# Mutations in a minibinder against leucine-responsive regulatory protein

The target is the leucine-responsive regulatory protein of Pseudomonadota.

Target sequence: MDGIDKRLLAALQKDAKISIQALAEIAGTSTASVQRRLKVLREAHVIKKEVAILNPKMLELGVTAIVAVELERDRVDQIDAFKRKAREDPQVTHFYCIAGDADFIMIVMARDIEDYEAFTHRFFLADKNVRKYRTSIVVSTEKATMELPI

Starting binder sequence: NKIEEVLEDLPEGIRQIEKVKDYYKRQNGGKLTPKQIEQLVRLFRVFLPQILHQLKKVLEEEEQ

Predicted complex (target, then binder):
Amino acid sequence: MDGIDKRLLAALQKDAKISIQALAEIAGTSTASVQRRLKVLREAHVIKKEVAILNPKMLELGVTAIVAVELERDRVDQIDAFKRKAREDPQVTHFYCIAGDADFIMIVMARDIEDYEAFTHRFFLADKNVRKYRTSIVVSTEKATMELPI
Amino acid sequence: NKIEEVLEDLPEGIRQIEKVKDYYKRQNGGKLTPKQIEQLVRLFRVFLPQILHQLKKVLEEEEQ
Repeated sequence: MDGIDKRLLAALQKDAKISIQALAEIAGTSTASVQRRLKVLREAHVIKKEVAILNPKMLELGVTAIVAVELERDRVDQIDAFKRKAREDPQVTHFYCIAGDADFIMIVMARDIEDYEAFTHRFFLADKNVRKYRTSIVVSTEKATMELPI
Repeated sequence: NKIEEVLEDLPEGIRQIEKVKDYYKRQNGGKLTPKQIEQLVRLFRVFLPQILHQLKKVLEEEEQ
């Protein structure tokens, strides 16, 4: 992967509908070269997926919560089950195993506080392997991006 | 003391509710709408169960 590829990727993550002609100008190469390079980048899974980025407020997702989660320490085989549950839940938009005081950090999106309350009952309170969870309600999202610093 | 540590989460939940309240007021000319009042009361129902869950776990550990 060279400097031309990096310029293509930087442009694409800002606007995936950019024309081949505009990409060639930005990257400093031919349109034929752009097409070959993009094919290679997709086949190598450097470009993993192309999706629309949606505005949560316009879709009635009014609550974002950051949740620190600690599991019971003597249930190692249950850690994989908890991870699977989190990965499969559409309200969990980000899920991280961390080295800090908690075992995981989760980002949970909900329609309103009532919906978030229901999520905590089914996801945390109903799960006997959850030792502790702590909610932080997001008052303002200052930045949330999928863009990589390339 | 583990029980005292759990109880410190209650002031933290109250601080979060106050911060959300202040944010709502800034958006609405210094006042809360009836909907915003309902949301603030609902936040108490979010924070209290997580504290009670942790208290239960701490008390269960003492019986070990």

All structures and binding effects described here are computed predictions, not laboratory measurements.

## 1. Phe47→Leu, Leu48→Met and Pro49→Ala

All three mutations lie in the binder's second helix. In the starting design, the first parent, Phe47 rests against target Thr135, Leu48 has no lasting target contact, and Pro49 grazes target Leu125 and Tyr133.

The combination is predicted to strengthen binding greatly, and this variant becomes the parent. The contacts do not explain the gain: Leu47 only brushes Thr135, and the other two positions find no new partners. Removing a proline may steady the helix, but no mutation is tested alone.

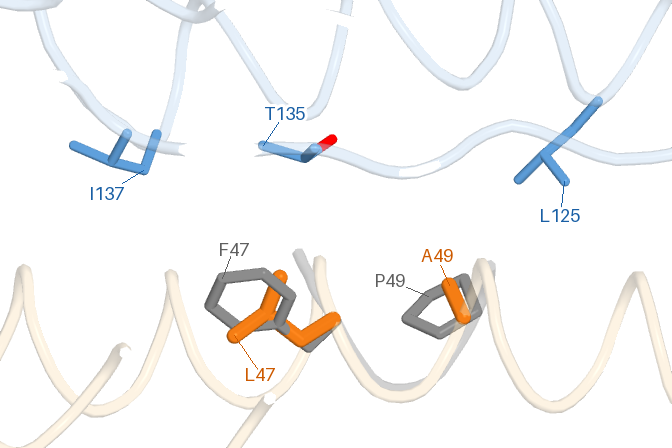
Phe47→Leu and Pro49→Ala, with old side chains in gray, new ones in orange, and target Leu125, Thr135 and Ile137 in blue. Here and below, any dashes link polar atoms that lie close in one sampled model; the discussion ignores those that don't recur across predictions.

## 2. Asp9→Glu and Arg45→Lys

Asp9, in the binder's first helix, forms salt bridges with target Lys132 and Arg134. Arg45, in the second, pairs with target Glu117.

Predicted binding is essentially unchanged, so the parent stays. Glu9 keeps both bridges, whereas Lys45 scarcely reaches Glu117. This suggests that position 9 accepts either acid and that the bridge from position 45 may contribute little.

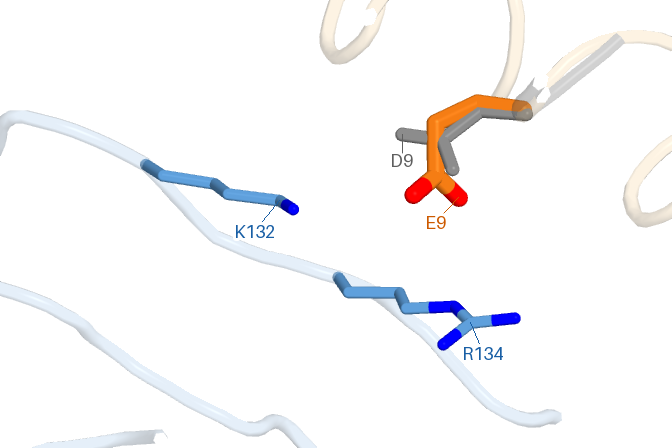
Asp9→Glu beside target Lys132 and Arg134.

## 3. Arg42→His and Gln50→Glu

Binder Arg42 lies against Ile113 and Glu114 of a target helix and pairs with its Glu117. Further along the second helix, Gln50 meets a target strand, touching Tyr133 and Arg134 and hydrogen-bonding to the backbone and side chain of Thr135.

Together the mutations are predicted to strengthen binding, and both are carried forward. His42 keeps the packing and hydrogen-bonds to Glu117. Glu50 retains the bonds to Thr135 and now packs against it too. Glutamate has glutamine's reach, and its charge plausibly suits a strand rich in basic residues, although His42 may share the credit.

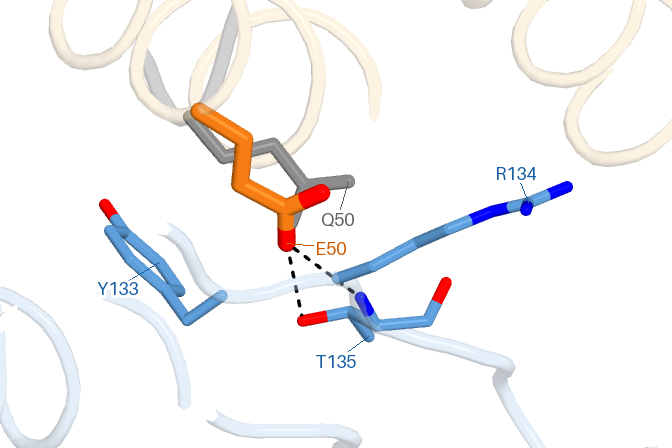
Gln50→Glu with target Tyr133, Arg134 and Thr135.

## 4. Val20→Trp and Leu47→Asn

Val20, in the binder's first helix, contacts target Ile137, while Leu47 lightly touches target Thr135.

This pair is predicted to weaken binding and is dropped. Trp20 reaches target Val139 as well as Ile137, and Asn47 hydrogen-bonds to target Arg134. However, binder Gln16 loses its contact with target Ser136 and its bond to the Ile137 backbone. The bulky indole may displace the first helix, or asparagine, a poor helix former, may unsettle the second.

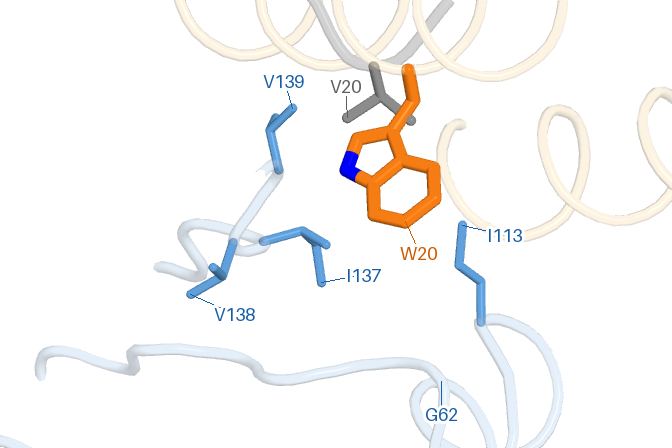
Val20→Trp among target residues including Ile113, Ile137 and Val139.

## 5. Gln16→Thr, Glu38→Lys and Gln39→Met

Binder Gln16 hydrogen-bonds to the target backbone at Thr135 and Ile137. In the second helix, Glu38 sits near the like charge of target Glu114, and Gln39 lies against target Asp112 and Ile113, bonding to the latter's backbone.

Much weaker binding is predicted, and the parent is retained. Thr16 and Met39 make only glancing contacts, and Lys38 finds no steady partner. Threonine is probably too short to reach the strand, and methionine lacks glutamine's amide. The lost backbone bonds appear to outweigh any relief of repulsion.

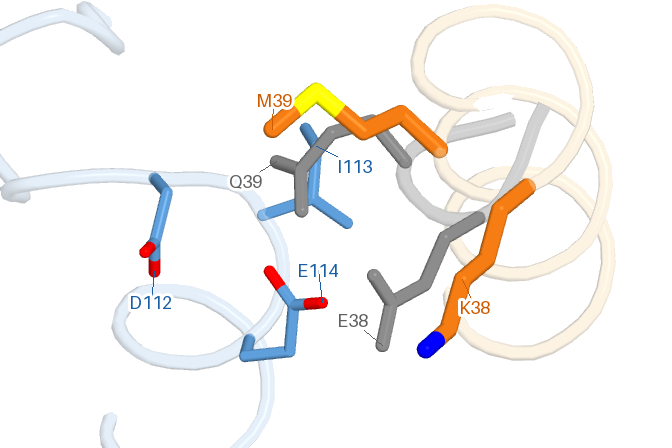
Gln39→Met and Glu38→Lys near target Asp112, Ile113 and Glu114.

## 6. Leu43→Ala, Glu50→Phe and His53→Asn

Along the binder's second helix, Leu43 contacts target Ile113 and Ile137, and Glu50 bonds to target Thr135. His53 rests against target Leu125 and Tyr133 and hydrogen-bonds to the backbone of target Val130.

These mutations are predicted to weaken binding severely and are discarded. The binder can no longer be placed reliably, so its new contacts are unknown. Shrinking a hydrophobic side chain while removing a hydrogen-bonding group could undermine two parts of the interface at once.

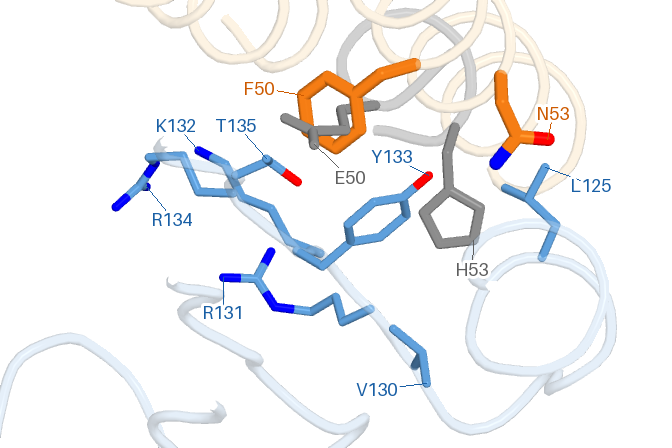
Glu50→Phe and His53→Asn with target Leu125 and Val130 through Thr135.

## 7. Gln16→Thr and Glu50→Asn

Binder Gln16 and Glu50 approach the same target strand from different helices, and both bond to its backbone at Thr135.

The variant is predicted to bind more weakly, leaving the parent in place. Thr16 again only skims the strand. Asn50 bonds to the backbone of target Tyr133 and gives up Arg134 and Thr135. Both replacements are polar but shorter, which points to reach as the missing property.

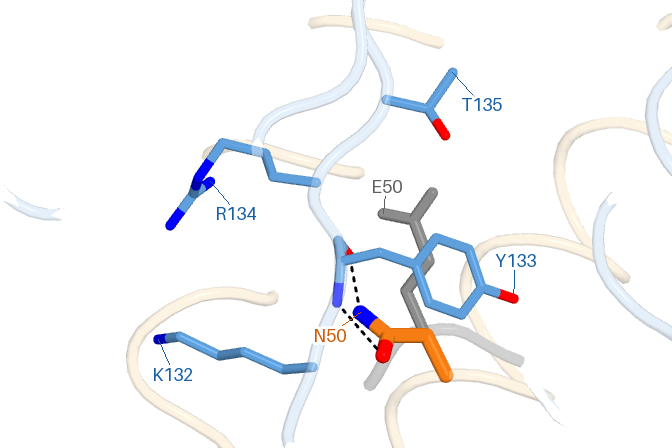
Glu50→Asn alongside target Lys132 through Thr135.

## 8. Tyr23→His and Gln54→Glu

Tyr23, in the binder's first helix, leans on target Val139. Gln54, in the second, lies against target Lys132.

Stronger binding is predicted, making this variant the new parent. Both contacts survive, while His23 adds a hydrogen bond to the Val139 backbone and Glu54 adds a salt bridge to target Arg134. The backbone of binder Glu50 also gains a bond to Arg134. Either mutation could be responsible, since each adds a polar interaction without sacrificing packing.

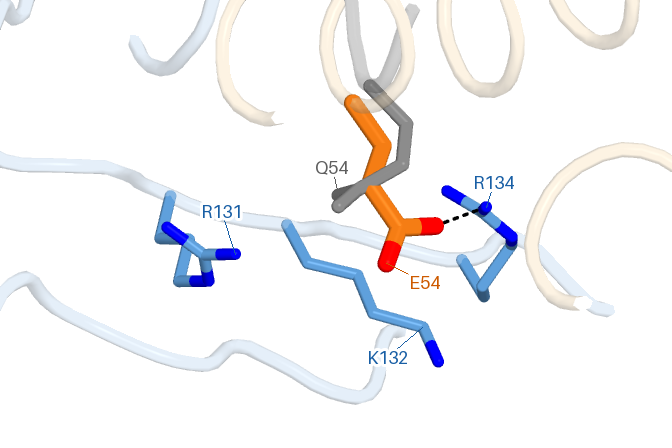
Gln54→Glu with target Arg131, Lys132 and Arg134.

## 9. Leu43→Met and Glu50→Tyr

Binder Leu43 spans target Ile113 and Ile137, and Glu50 fits along the target strand from Tyr133 to Thr135.

The two mutations are predicted to weaken binding sharply, and neither is kept. No dependable model of the complex emerges. As with phenylalanine in variant 6, an aromatic ring at position 50 probably cannot reproduce glutamate's fit, though both variants also alter Leu43.

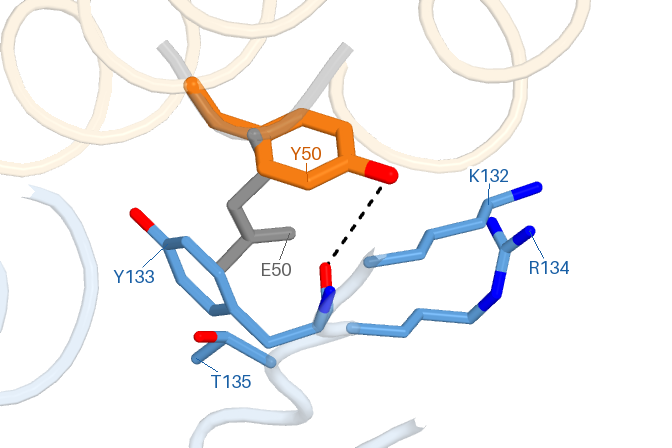
Glu50→Tyr and target Lys132 through Thr135.

## 10. Glu50→Asp and Glu54→His

Binder Glu50 hydrogen-bonds to target Thr135, while Glu54 touches target Lys132 and pairs with Arg134.

Predicted binding weakens greatly, so the parent stands. Asp50, like Asn50 earlier, bonds to the backbone of target Tyr133 and loses Thr135. His54 still touches Lys132 but forms no salt bridge. Negative charge at position 50 seems insufficient without the length to reach Thr135, and the lost bridge may add to the cost.

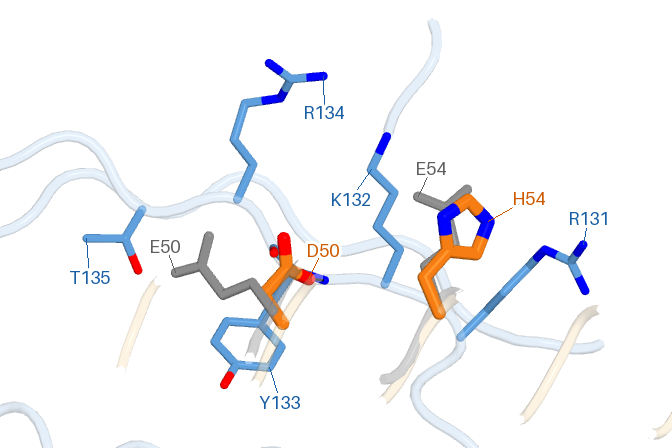
Glu50→Asp and Glu54→His beside target Arg131 through Thr135.

## 11. Tyr24→Arg and Lys57→Arg

Tyr24, in the binder's first helix, makes marginal contact with target Ile113. Lys57, in the second, pairs with target Glu72, bonds to the backbone of target Lys128 and lies along Arg131.

Introducing the arginines is predicted to weaken binding markedly, and the variant is set aside. Arg57 keeps only the salt bridge, perhaps because its broad guanidinium group fits poorly where lysine's compact amine sat. Arg24 merely grazes target Val63 and Ile113, but it could also disturb the binder's own packing.

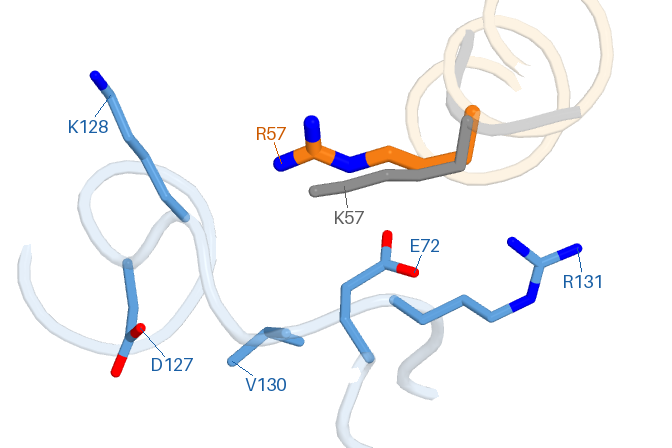
Lys57→Arg among target residues including Glu72, Lys128 and Arg131.

## 12. His42→Val, His53→Ile and Glu61→Ser

Binder His42 hydrogen-bonds to target Glu117, and His53 to the backbone of target Val130. Near the binder's C terminus, Glu61 pairs with target Arg131 but also lies close to the acidic Glu72.

This set is predicted to weaken binding and is not adopted. Val42 packs against the target helix without a hydrogen bond, Ile53 retains only target Leu125, and Ser61 has no steady contact. Aliphatic side chains apparently replace only part of what the histidines provide, though the three effects cannot be separated.

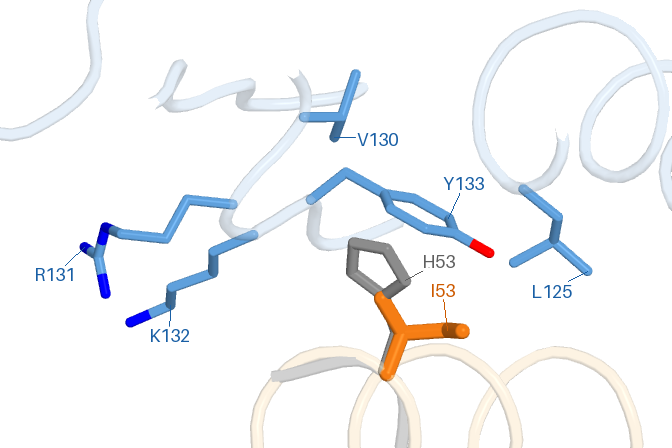
His53→Ile with target Leu125 and Val130 through Tyr133.

## 13. Glu50→Arg and His53→Glu

Binder Glu50 and His53 sit about a helical turn apart. Both touch target Tyr133, and they bond to target Thr135 and Val130, respectively.

A large loss of binding is predicted, and the parent is unchanged. The binder's position is too uncertain to assign contacts. Arg50 would bring positive charge toward target Lys132 and Arg134, and Glu53 would put a carboxylate beside the nonpolar Leu125; either could be unfavorable.

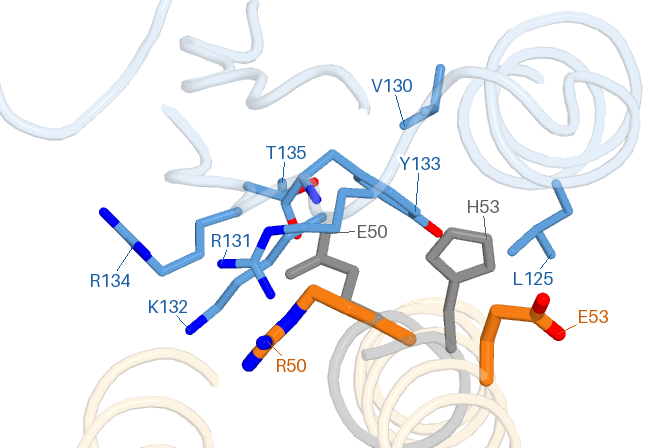
Glu50→Arg and His53→Glu with target Leu125 and Val130 through Thr135.

## 14. Glu50→Gln and His53→Asn

Binder Glu50, which lies along target Tyr133 to Thr135, reverts to its starting identity. His53 gives up the ring that contacts target Leu125 and Tyr133.

The changes are predicted to weaken binding, so neither is retained. Gln50 preserves the bonds to Thr135, but target Arg134 loses its bond to the position 50 backbone and its bridge to binder Glu54. Asn53 keeps Leu125, loses Tyr133 and shifts its backbone bond from target Val130 to Arg131. A looser hold on Tyr133 and Arg134 is a likely cause.

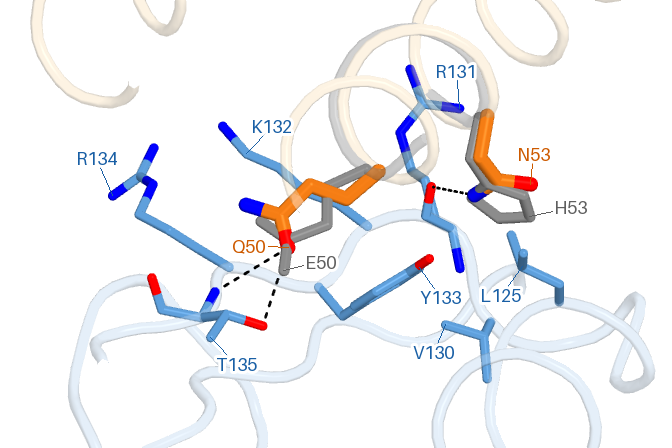
Glu50→Gln and His53→Asn near target Leu125 and Val130 through Thr135.

## 15. Asp9→Trp and Gln39→Arg

Binder Asp9 pairs with target Arg134. Gln39 nestles against target Asp112 and Ile113 and bonds to the Ile113 backbone.

Binding is predicted to weaken substantially, and the parent remains. Trp9 lies against target Lys132 and Arg134, but Arg134 loses its salt bridges to binder positions 9 and 54. Arg39 makes only slight contact, as Met39 did. The added aromatic surface seems unable to compensate for the lost polar interactions.

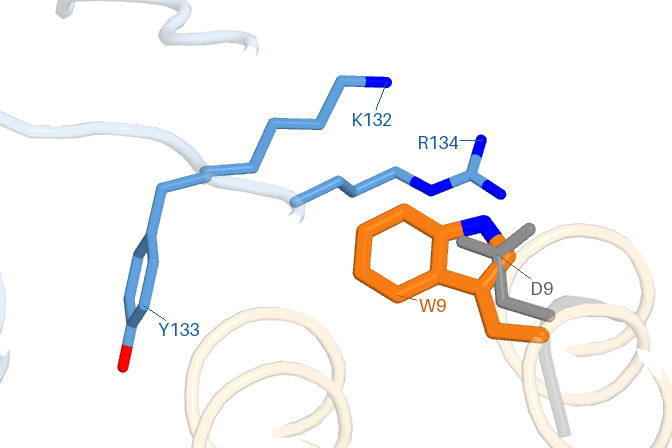
Asp9→Trp beside target Lys132, Tyr133 and Arg134.

## 16. His42→Phe, Ala49→Lys and Glu50→Gln

Binder His42 bonds to target Glu117, Ala49 brushes target Leu125 and Tyr133, and Glu50 engages target Tyr133 to Thr135.

The mutations are predicted to weaken binding and are not carried forward. Lys49 gains a salt bridge to Glu117 and a hydrogen bond to target His121, while Phe42 keeps its packing but loses the Glu117 bond. As in variant 14, Gln50 coincides with loss of the bridge from binder Glu54 to target Arg134, hinting that Glu50 helps position that arginine.

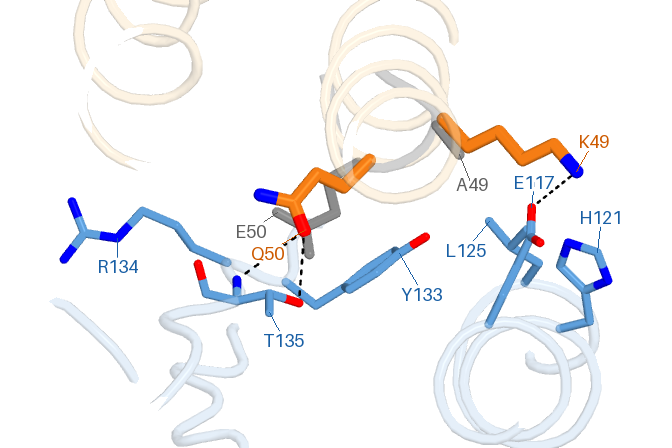
Glu50→Gln and Ala49→Lys with target Glu117, His121, Leu125 and Tyr133 through Thr135.

## The resulting design

Variant 8 is the best design overall and is predicted to bind far more strongly than the start, with a confidently modelled interface. It carries Tyr23→His, Arg42→His, Phe47→Leu, Leu48→Met, Pro49→Ala, Gln50→Glu and Gln54→Glu.

Final binder sequence: NKIEEVLEDLPEGIRQIEKVKDHYKRQNGGKLTPKQIEQLVHLFRVLMAEILHELKKVLEEEEQ

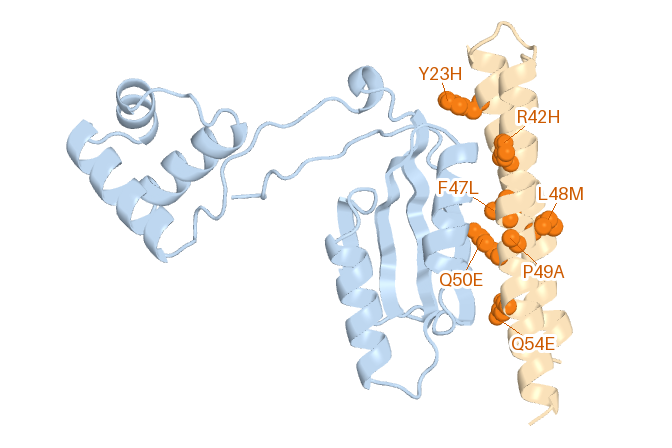
The final complex, with the target in pale blue, the binder in pale orange and side chains that differ from the start as orange spheres.

## What this target wants from a binder

The predictions favor polar side chains long enough to hydrogen-bond to the target's exposed backbone. Binder Glu50 and Gln16 serve this role around target Thr135, supported by His23, Gln39, His53 and Lys57 at other backbone sites. Acids at binder positions 9, 50 and 54 complement target Arg134. Binder Val20, Leu43 and Val46 supply nonpolar packing across target Ile113, Tyr116 and Ile137, while His42 combines packing with a bond to target Glu117. A second helix without Pro49 also appears preferable.

Because the mutations come in groups, individual preferences remain inferences. The predictions disfavor shorter, aromatic or basic residues at binder position 50, threonine at 16, and replacement of Gln39 or His53. Variants with tryptophan at 9 or 20, or arginines at 24 and 57, also fare poorly. New contacts appear to help most when they leave the existing backbone hydrogen bonds and the salt bridges to target Arg134 intact.